A nanobody against a Roseimicrobium DUF1559 protein

The target was a DUF1559 domain-containing protein from Roseimicrobium, possibly just one domain of the full protein. The binder was a 121-residue nanobody (VHH), numbered here sequentially along the chain.

Target: MRQAAERREVAQGISNCRQIIVAMRIYSADGRGTYVDDHRMGEDLSKPKTANEALRVLFQQGISNNEAIFGCPHSPFVPDGNIGVAPDFKDALTPGENHWILTIGLSDSNSGSTPLVYENAAVARWNPKWNADAKLKPVPGRTWTKGIIIGMNDSSVALQKLATPEGSEVPLKELGKGENLFTQHEDFDVLDVARKAD

Starting nanobody: QVQLQESGGGLVQAGGSLRLSCAASRSIYFPYRRNWYRQPPGMQRELVATIGIRGFTDYADSVKGRFTISRDRARNTVYLQMNSLKPEDTGVYYCNAEKFDLSQLELEEYWGQGTQVTVSS

Structure prediction before any mutation:
Amino acid sequence: MRQAAERREVAQGISNCRQIIVAMRIYSADGRGTYVDDHRMGEDLSKPKTANEALRVLFQQGISNNEAIFGCPHSPFVPDGNIGVAPDFKDALTPGENHWILTIGLSDSNSGSTPLVYENAAVARWNPKWNADAKLKPVPGRTWTKGIIIGMNDSSVALQKLATPEGSEVPLKELGKGENLFTQHEDFDVLDVARKAD
Amino acid sequence: QVQLQESGGGLVQAGGSLRLSCAASRSIYFPYRRNWYRQPPGMQRELVATIGIRGFTDYADSVKGRFTISRDRARNTVYLQMNSLKPEDTGVYYCNAEKFDLSQLELEEYWGQGTQVTVSS
């Protein structure tokens, strides 16, 4: 029963992640292939500072009206369902309301095997590290019993194994060449979640 | 459901201008591509202009430099400014919107009823 519950919870997380990636690909299909980290609306040239700010554009553009997909079971980051009103949707993904972090600088024409959207990490940079000591606990960087959900540029989403079963800062398990899903590519930057102020 | 309504068509002499409008029935975002198509007499409907959700535009070669698509997000309306009109621009002009339903993973299309544009020589 508990293993069956976790499998259903992982499936929900995978579904949420896939929906976010599909929404991001809808956004990218509109001319230049770039994702939500590349805001070109209006004359503001500032780049988003958090995954929350970047992803809010999906509500502002009407691609999503469902904040719940930005959550995940056992996350400390819980969307409240209130996205606010057009045109800004200021209440969408306020600090603490988004579980997912993003690769910065990708386009939909980059390699399909590049990680794009994944679960928030204890170390939120390229080759992220998760807290495998916090399995299923609602704390930042927590993992599942068997890994962490990673969504790829080609829209595939799967649970990926960590390098070790324990540790406070553990990367993904290596592939057969001494590299993992992240390190097999050139380095990109990662856009972290916005946390509530302490 | 979204309903689209075109306006601004009419009779104009060659070299003239018209501005078509396409208002959507809902007052919130129209999230996807907004398109103008036209159907010349006795011919198939053809794409004329596109504006995407991010504001990038594309045009058929036959209208580049003469037609401009634009969007007013506050009014939920898309425009087609048609300058230097030619008799071959004659036809019924339709606005179209492509909406992706993320919850159903389906692409939906919405069409207006059309507005007649007639360009006399």

The site on the target comprised a helical stretch from Ser15 to Asp30, a helix end and loop from Phe59 to Asn65, and loop residues between Ile83 and Phe89. Every structure and binding outcome below was predicted computationally, and none was measured in an assay.

1. F56R replaced a CDR2 phenylalanine with arginine. The starting design had no reliable pose, so Phe56 had no assignable partners. The variant was a poorer predicted binder and was set aside. It could not be placed reliably either, leaving no contacts to explain the difference.

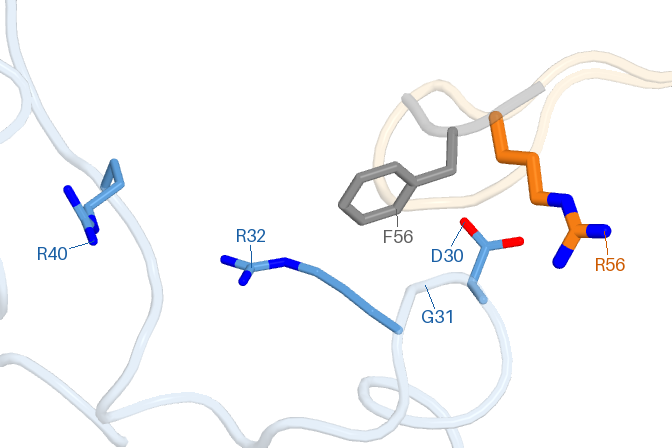
F56R near target Asp30, Gly31, Arg32 and Arg40, with the old side chain gray, the new one orange and target residues blue. Throughout, dashed lines are the polar contacts of just the one model drawn; the text goes by what most predictions agree on, which may be fewer bonds.

2. P31F/Y32F/R54L/S103K changed all three CDRs of the starting design, again at positions without known contacts. The set was predicted to boost binding greatly and became the working design. A well-defined pose appeared, with Leu54 against the target's Tyr27, Asp30 and Gln61 and its backbone hydrogen-bonded to Asp30. Phe32 rested on target Ile26 and Lys103 on Gln19, while Phe31 only grazed Gly62. Added nonpolar surface may have helped, but no single mutation could be credited.

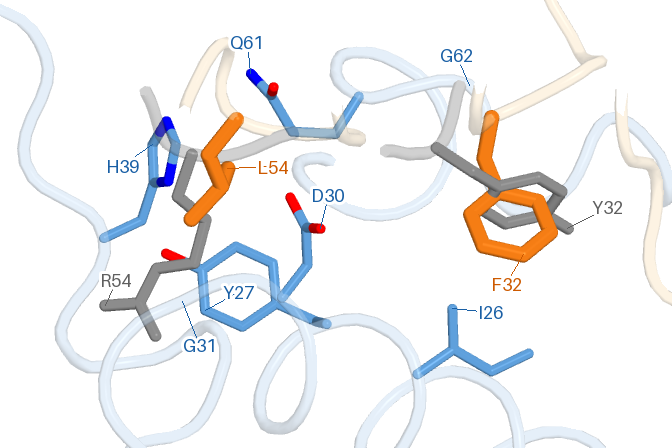
R54L and Y32F with target Ile26, Tyr27, Asp30 and Gln61.

3. I53V removed one carbon from a CDR2 residue that lay against the target's Asp30, Gln61 and Ile63 and hydrogen-bonded to Asp30 through its backbone. The result was a predicted gain, and it was carried forward. Valine kept all the same partners. The contacts did not explain the gain, though the smaller side chain may have fitted more easily.

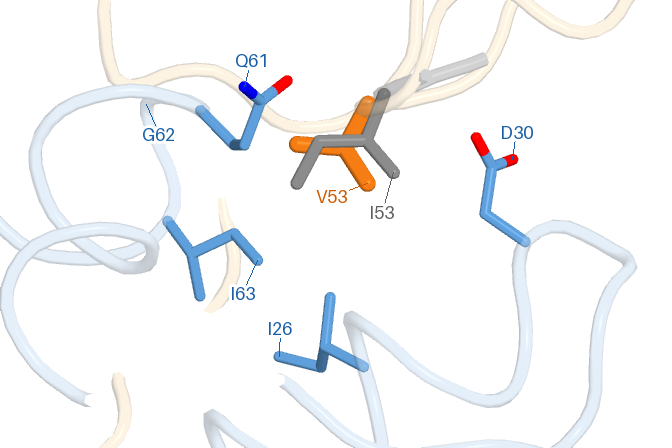
I53V with target Ile26, Asp30, Gln61 and Ile63.

4. F30R put a charge in CDR1, where the binder's Phe30 had nestled against target Gly62, Ser64, Asn65 and Phe89. It was predicted to impair binding severely and was dropped. The model no longer settled on a pose. This uncharged patch probably suited a flat ring better than a flexible cation that is costly to strip of water.

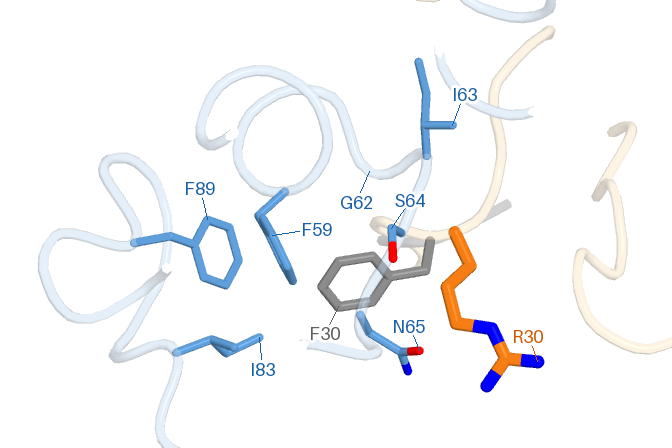
F30R with target Phe59, Gly62, Ser64, Asn65 and Phe89.

5. F32Y restored the original tyrosine at a CDR1 position that touched only the target's Ile26. Predicted binding was essentially unchanged, and Phe32 stayed. Tyrosine made the same contact, so the hydroxyl seemed immaterial, and Y32F was probably not the source of the gain in round 2.

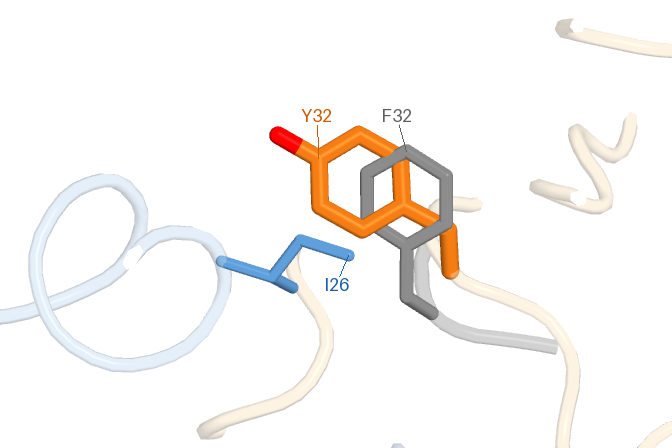
F32Y beside target Ile26.

6. Y29F/F32T/L54E/F56S altered CDR1 and CDR2 together. The binder's Tyr29 had hydrogen-bonded to the backbone of target Gln60 and leaned on Gly62, Ala86 and Phe89. Phe32 had covered target Ile26, Leu54 had met Tyr27, Asp30 and Gln61, and Phe56 had brushed Asp30. The combination underperformed badly in silico and was discarded. No dependable pose remained. Glutamate beside the target's Asp30 could have been repulsive, but the missing hydroxyl and lost rings were also candidates.

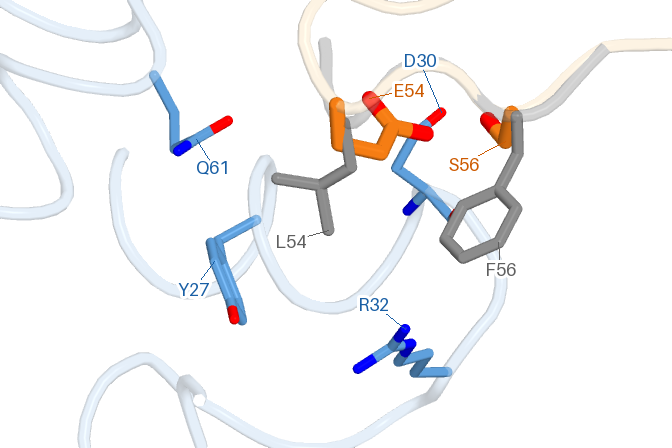
L54E and F56S, overlaid on the working design's pose, with target Tyr27, Asp30, Arg32 and Gln61.

7. F30M/F31Y/L54V/L102M made fairly conservative changes across the CDRs. The binder's Phe30 had occupied the patch by target Phe89, Phe31 had skimmed Gly62, and Leu54 had sat by Tyr27. Leu102 in CDR3 had lain along the target helix at Gln19, Val22 and Ala23. A large predicted loss followed, and none was kept. The pose became uncertain, suggesting that side-chain shape mattered as well as hydrophobicity, though the culprit was not isolated.

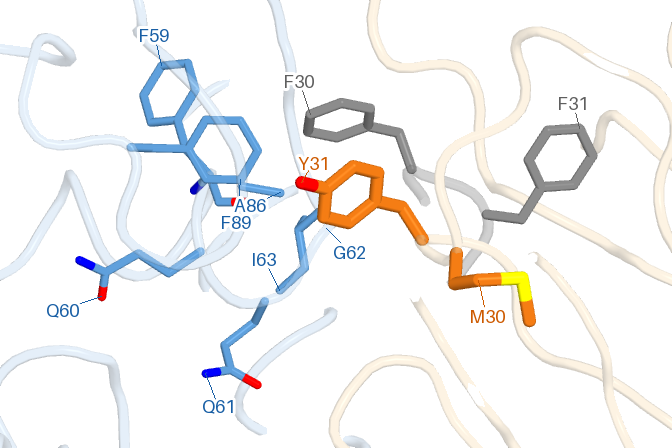
F30M and F31Y, overlaid on the working design's pose, with target Phe59, Gln61, Gly62 and Phe89.

8. Y29I exchanged the CDR1 tyrosine, which bonded to the target's Gln60 backbone and touched Gly62, Ala86 and Phe89, for a branched aliphatic residue. This was a much poorer predicted binder and was rejected. Ile29 reached only target Phe89. The binder's framework Arg73 also lost its hydrogen bond to the Gln61 backbone, Leu54 its packing against Asp30, and Lys103 its contact with Gln19. The tyrosine's ring and hydroxyl therefore seemed to help position the whole nanobody.

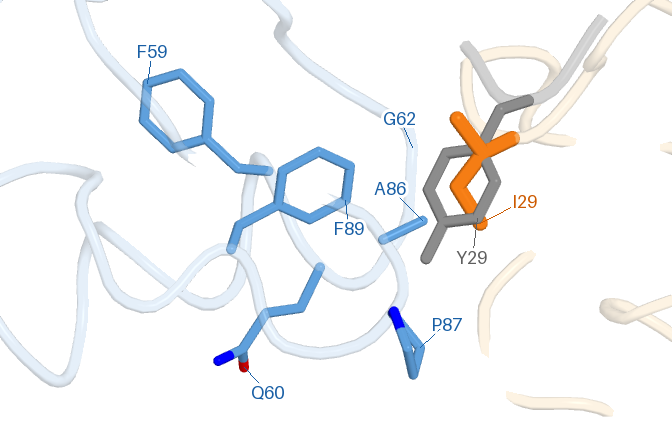
Y29I with target Gln60, Gly62, Ala86 and Phe89.

9. F56R was tried again, now in a design where the CDR2 phenylalanine made glancing contact with target Asp30. It strongly outperformed the working design in silico and replaced it. Arg56 lay against Asp30 and hydrogen-bonded to the backbone of the target's Ala29. The binder's Gly55 gained a backbone hydrogen bond to Asp30, while Phe100 lost touch with target Val22. A cation plausibly suited this acidic helix end. The contrast with round 1 suggested that it helped only once the loop was docked there.

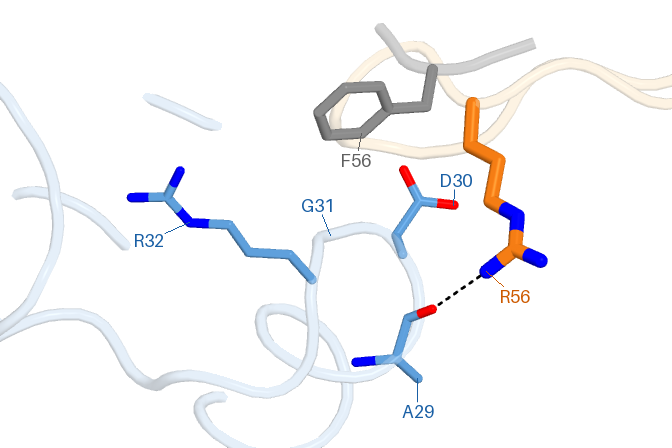
F56R with target Ala29, Asp30, Gly31 and Arg32.

10. L102R introduced a long, charged side chain where the CDR3 leucine touched the target's Gln19, Val22 and Ala23. The mutation was predicted to diminish binding sharply, so leucine remained. No convincing pose was found. This largely nonpolar helix face presumably offered nothing to compensate for burying a charge.

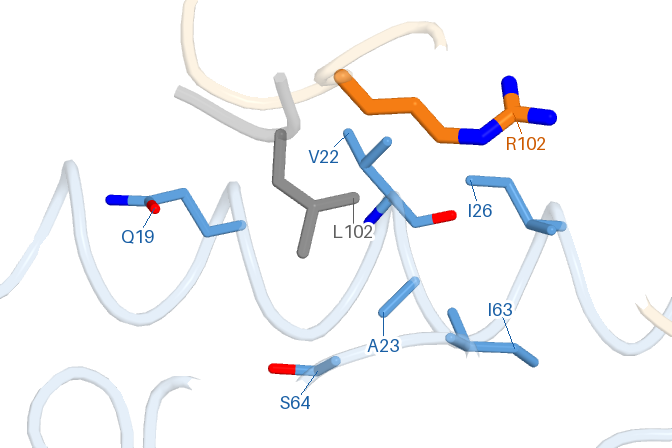
L102R, overlaid on the working design's pose, with target Gln19, Val22, Ala23 and Ile26.

11. F30W enlarged the CDR1 ring that by then contacted target Phe59 as well as Gly62, Ser64, Asn65 and Phe89. The predicted loss was large, and the mutation was not retained. Trp30 reached target Ile83 but gave up Phe59, and the binder's Val53 picked up a contact with Gln61. Taken with round 4, this suggested a niche fitted to phenylalanine, in which the bulkier indole sat less well.

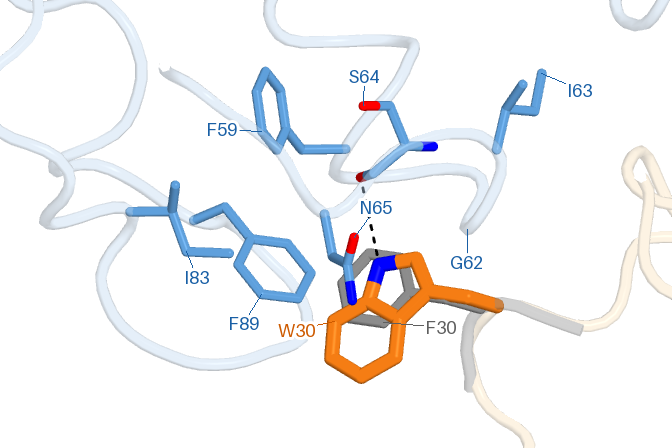
F30W with target Phe59, Gly62, Asn65, Ile83 and Phe89.

12. L102F offered an aromatic ring to the target's Gln19, Val22 and Ala23 in place of the CDR3 leucine. It proved a far poorer predicted binder and was dropped. Phe102 kept those partners and added target Ile26 and Ile63, while Val53 gained Gln61 and Phe100 gained Val22. However, the binder's Lys103 came away from Gln19, and Leu105 from Val22. The ring may have made its extra contacts by displacing the rest of CDR3.

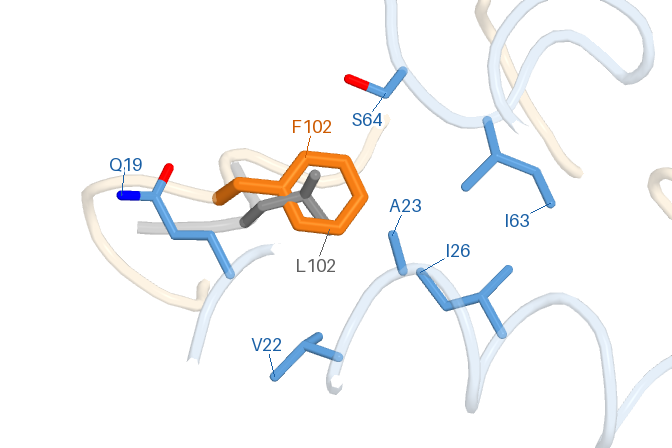
L102F with target Gln19, Val22, Ala23, Ile26 and Ile63.

13. Y29F/F31L/L54I/F100M touched every CDR. The binder's Tyr29 had bonded to target Gln60, Phe31 had grazed Gly62, Leu54 had met Tyr27, Asp30 and Gln61, and Phe100 had rested on Ile26. Together the mutations were predicted to impair binding greatly, and they were discarded. Phe29, lacking the hydroxyl, lost target Gln60 and Ala86. The other three kept their partners, with Ile54 adding target Gly31, but Gly55 and Arg56 lost their hold on the target's Ala29 and Asp30. The missing hydrogen bonds were a likely cause, though not traceable to one mutation.

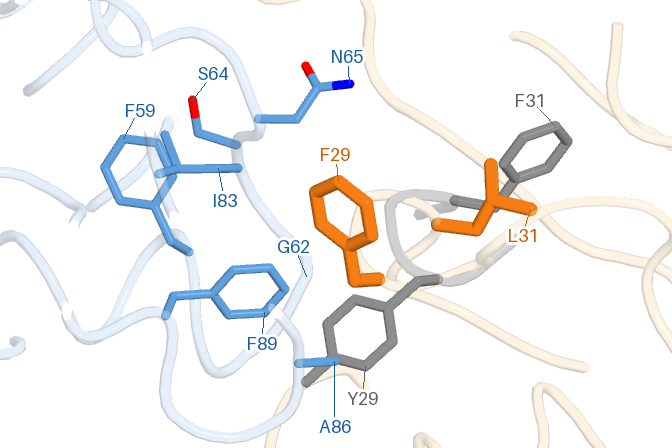
Y29F and F31L with target Phe59, Gly62, Ala86 and Phe89.

14. Y29F/G52D/L54K/L105M combined removal of the hydroxyl with two new CDR2 charges and a CDR3 swap. The binder's Tyr29 had bonded to target Gln60, Gly52 had just reached Asp30, Leu54 had lain by Tyr27, and Leu105 had touched Val22. This variant underperformed by a wide margin in silico and was set aside. It had no trustworthy pose. An aspartate crowded against the target's Asp30 was one plausible problem among several.

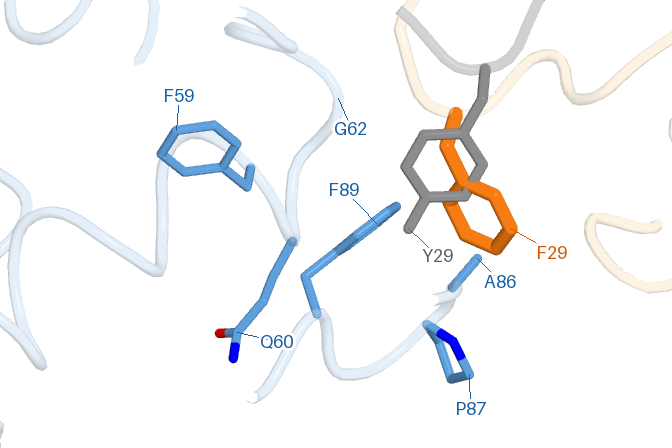
Y29F with target Gln60, Gly62, Ala86 and Phe89.

15. L102A cut back to a methyl group the CDR3 side chain lying on target Gln19, Val22 and Ala23. It brought a large predicted loss and was not kept. The nanobody could no longer be placed with confidence. Alanine was probably too short to cover the helix, and with arginine and phenylalanine also disfavored, the position seemed to require both the size and the character of leucine.

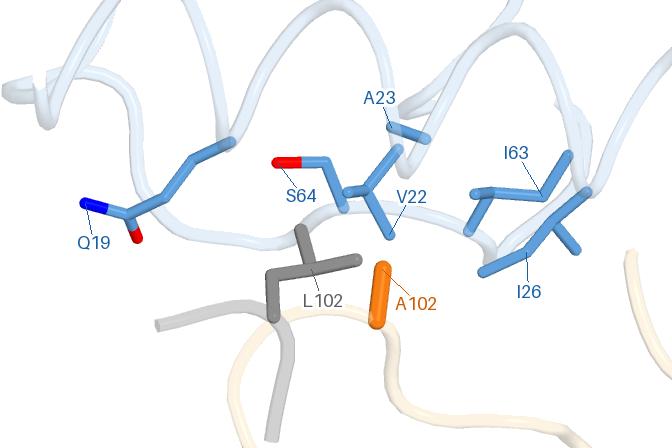
L102A with target Gln19, Val22, Ala23 and Ile26.

16. F32M/L54V/R56H/L102Y spanned the interface. The binder's Phe32 had touched target Ile26, Leu54 had met Tyr27, Asp30 and Gln61, Arg56 had engaged Ala29 and Asp30, and Leu102 had covered Gln19, Val22 and Ala23. The set was predicted to diminish binding heavily and was rejected. Met32 and Val54 kept their partners, but His56 lost the hydrogen bond to target Ala29. Tyr102 traded Gln19 for Ile26 and bonded to the Ile63 backbone. The binder's Phe30 lost Phe59, and Lys103 and Leu105 left the helix as in round 12. A bulky ring may again have unsettled CDR3, though its share of the loss was unknown.

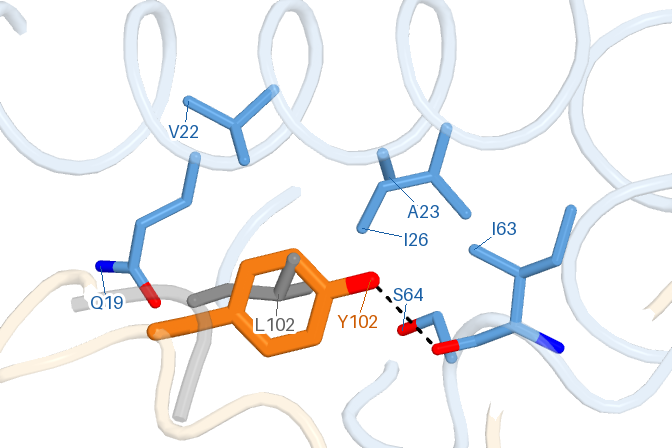
L102Y with target Val22, Ala23, Ile26 and Ile63.

The best design overall was the one from round 9, carrying P31F/Y32F/I53V/R54L/F56R/S103K. It was a far better predicted binder than the start, with a confidently modelled interface.

Final nanobody: QVQLQESGGGLVQAGGSLRLSCAASRSIYFFFRRNWYRQPPGMQRELVATIGVLGRTDYADSVKGRFTISRDRARNTVYLQMNSLKPEDTGVYYCNAEKFDLKQLELEEYWGQGTQVTVSS

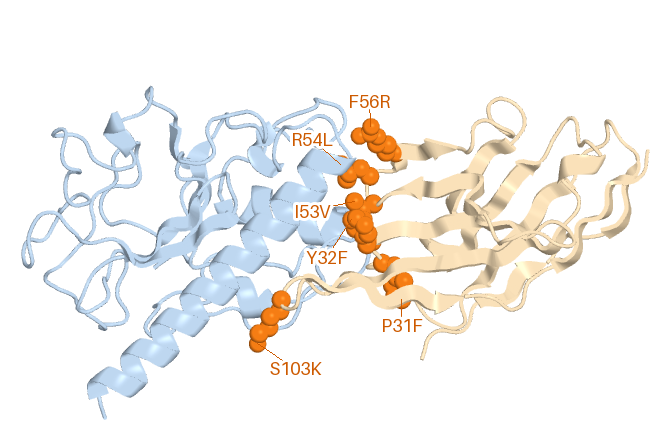
The final complex, with the target pale blue, the binder pale orange and side chains that differ from the start as orange spheres.

The predictions favored a binder that held three parts of this target. At the target's Phe59 to Asn65 segment and Phe89, they favored tyrosine at binder position 29 and phenylalanine at 30, with Tyr29 and framework Arg73 hydrogen-bonding to the target backbone. Around the target's Asp30, they favored a CDR2 that bonded through the backbone of residues 53 to 55, with valine at 53 and, once docked, arginine at 56. Leucine at 54 belonged to the best design but was never tested alone. Along the target helix from Gln19 to Ile26, they favored leucine at binder position 102, supported by Phe100, Lys103, Leu105 and either phenylalanine or tyrosine at 32.

The predictions argued against arginine or a larger ring at binder position 30, isoleucine at 29, and a charged, aromatic or very small residue at 102. Acidic residues near the target's Asp30 also looked unfavorable, though they appeared only in combinations. Extra contacts from a bigger side chain were no guide to better predicted binding when neighboring residues lost theirs.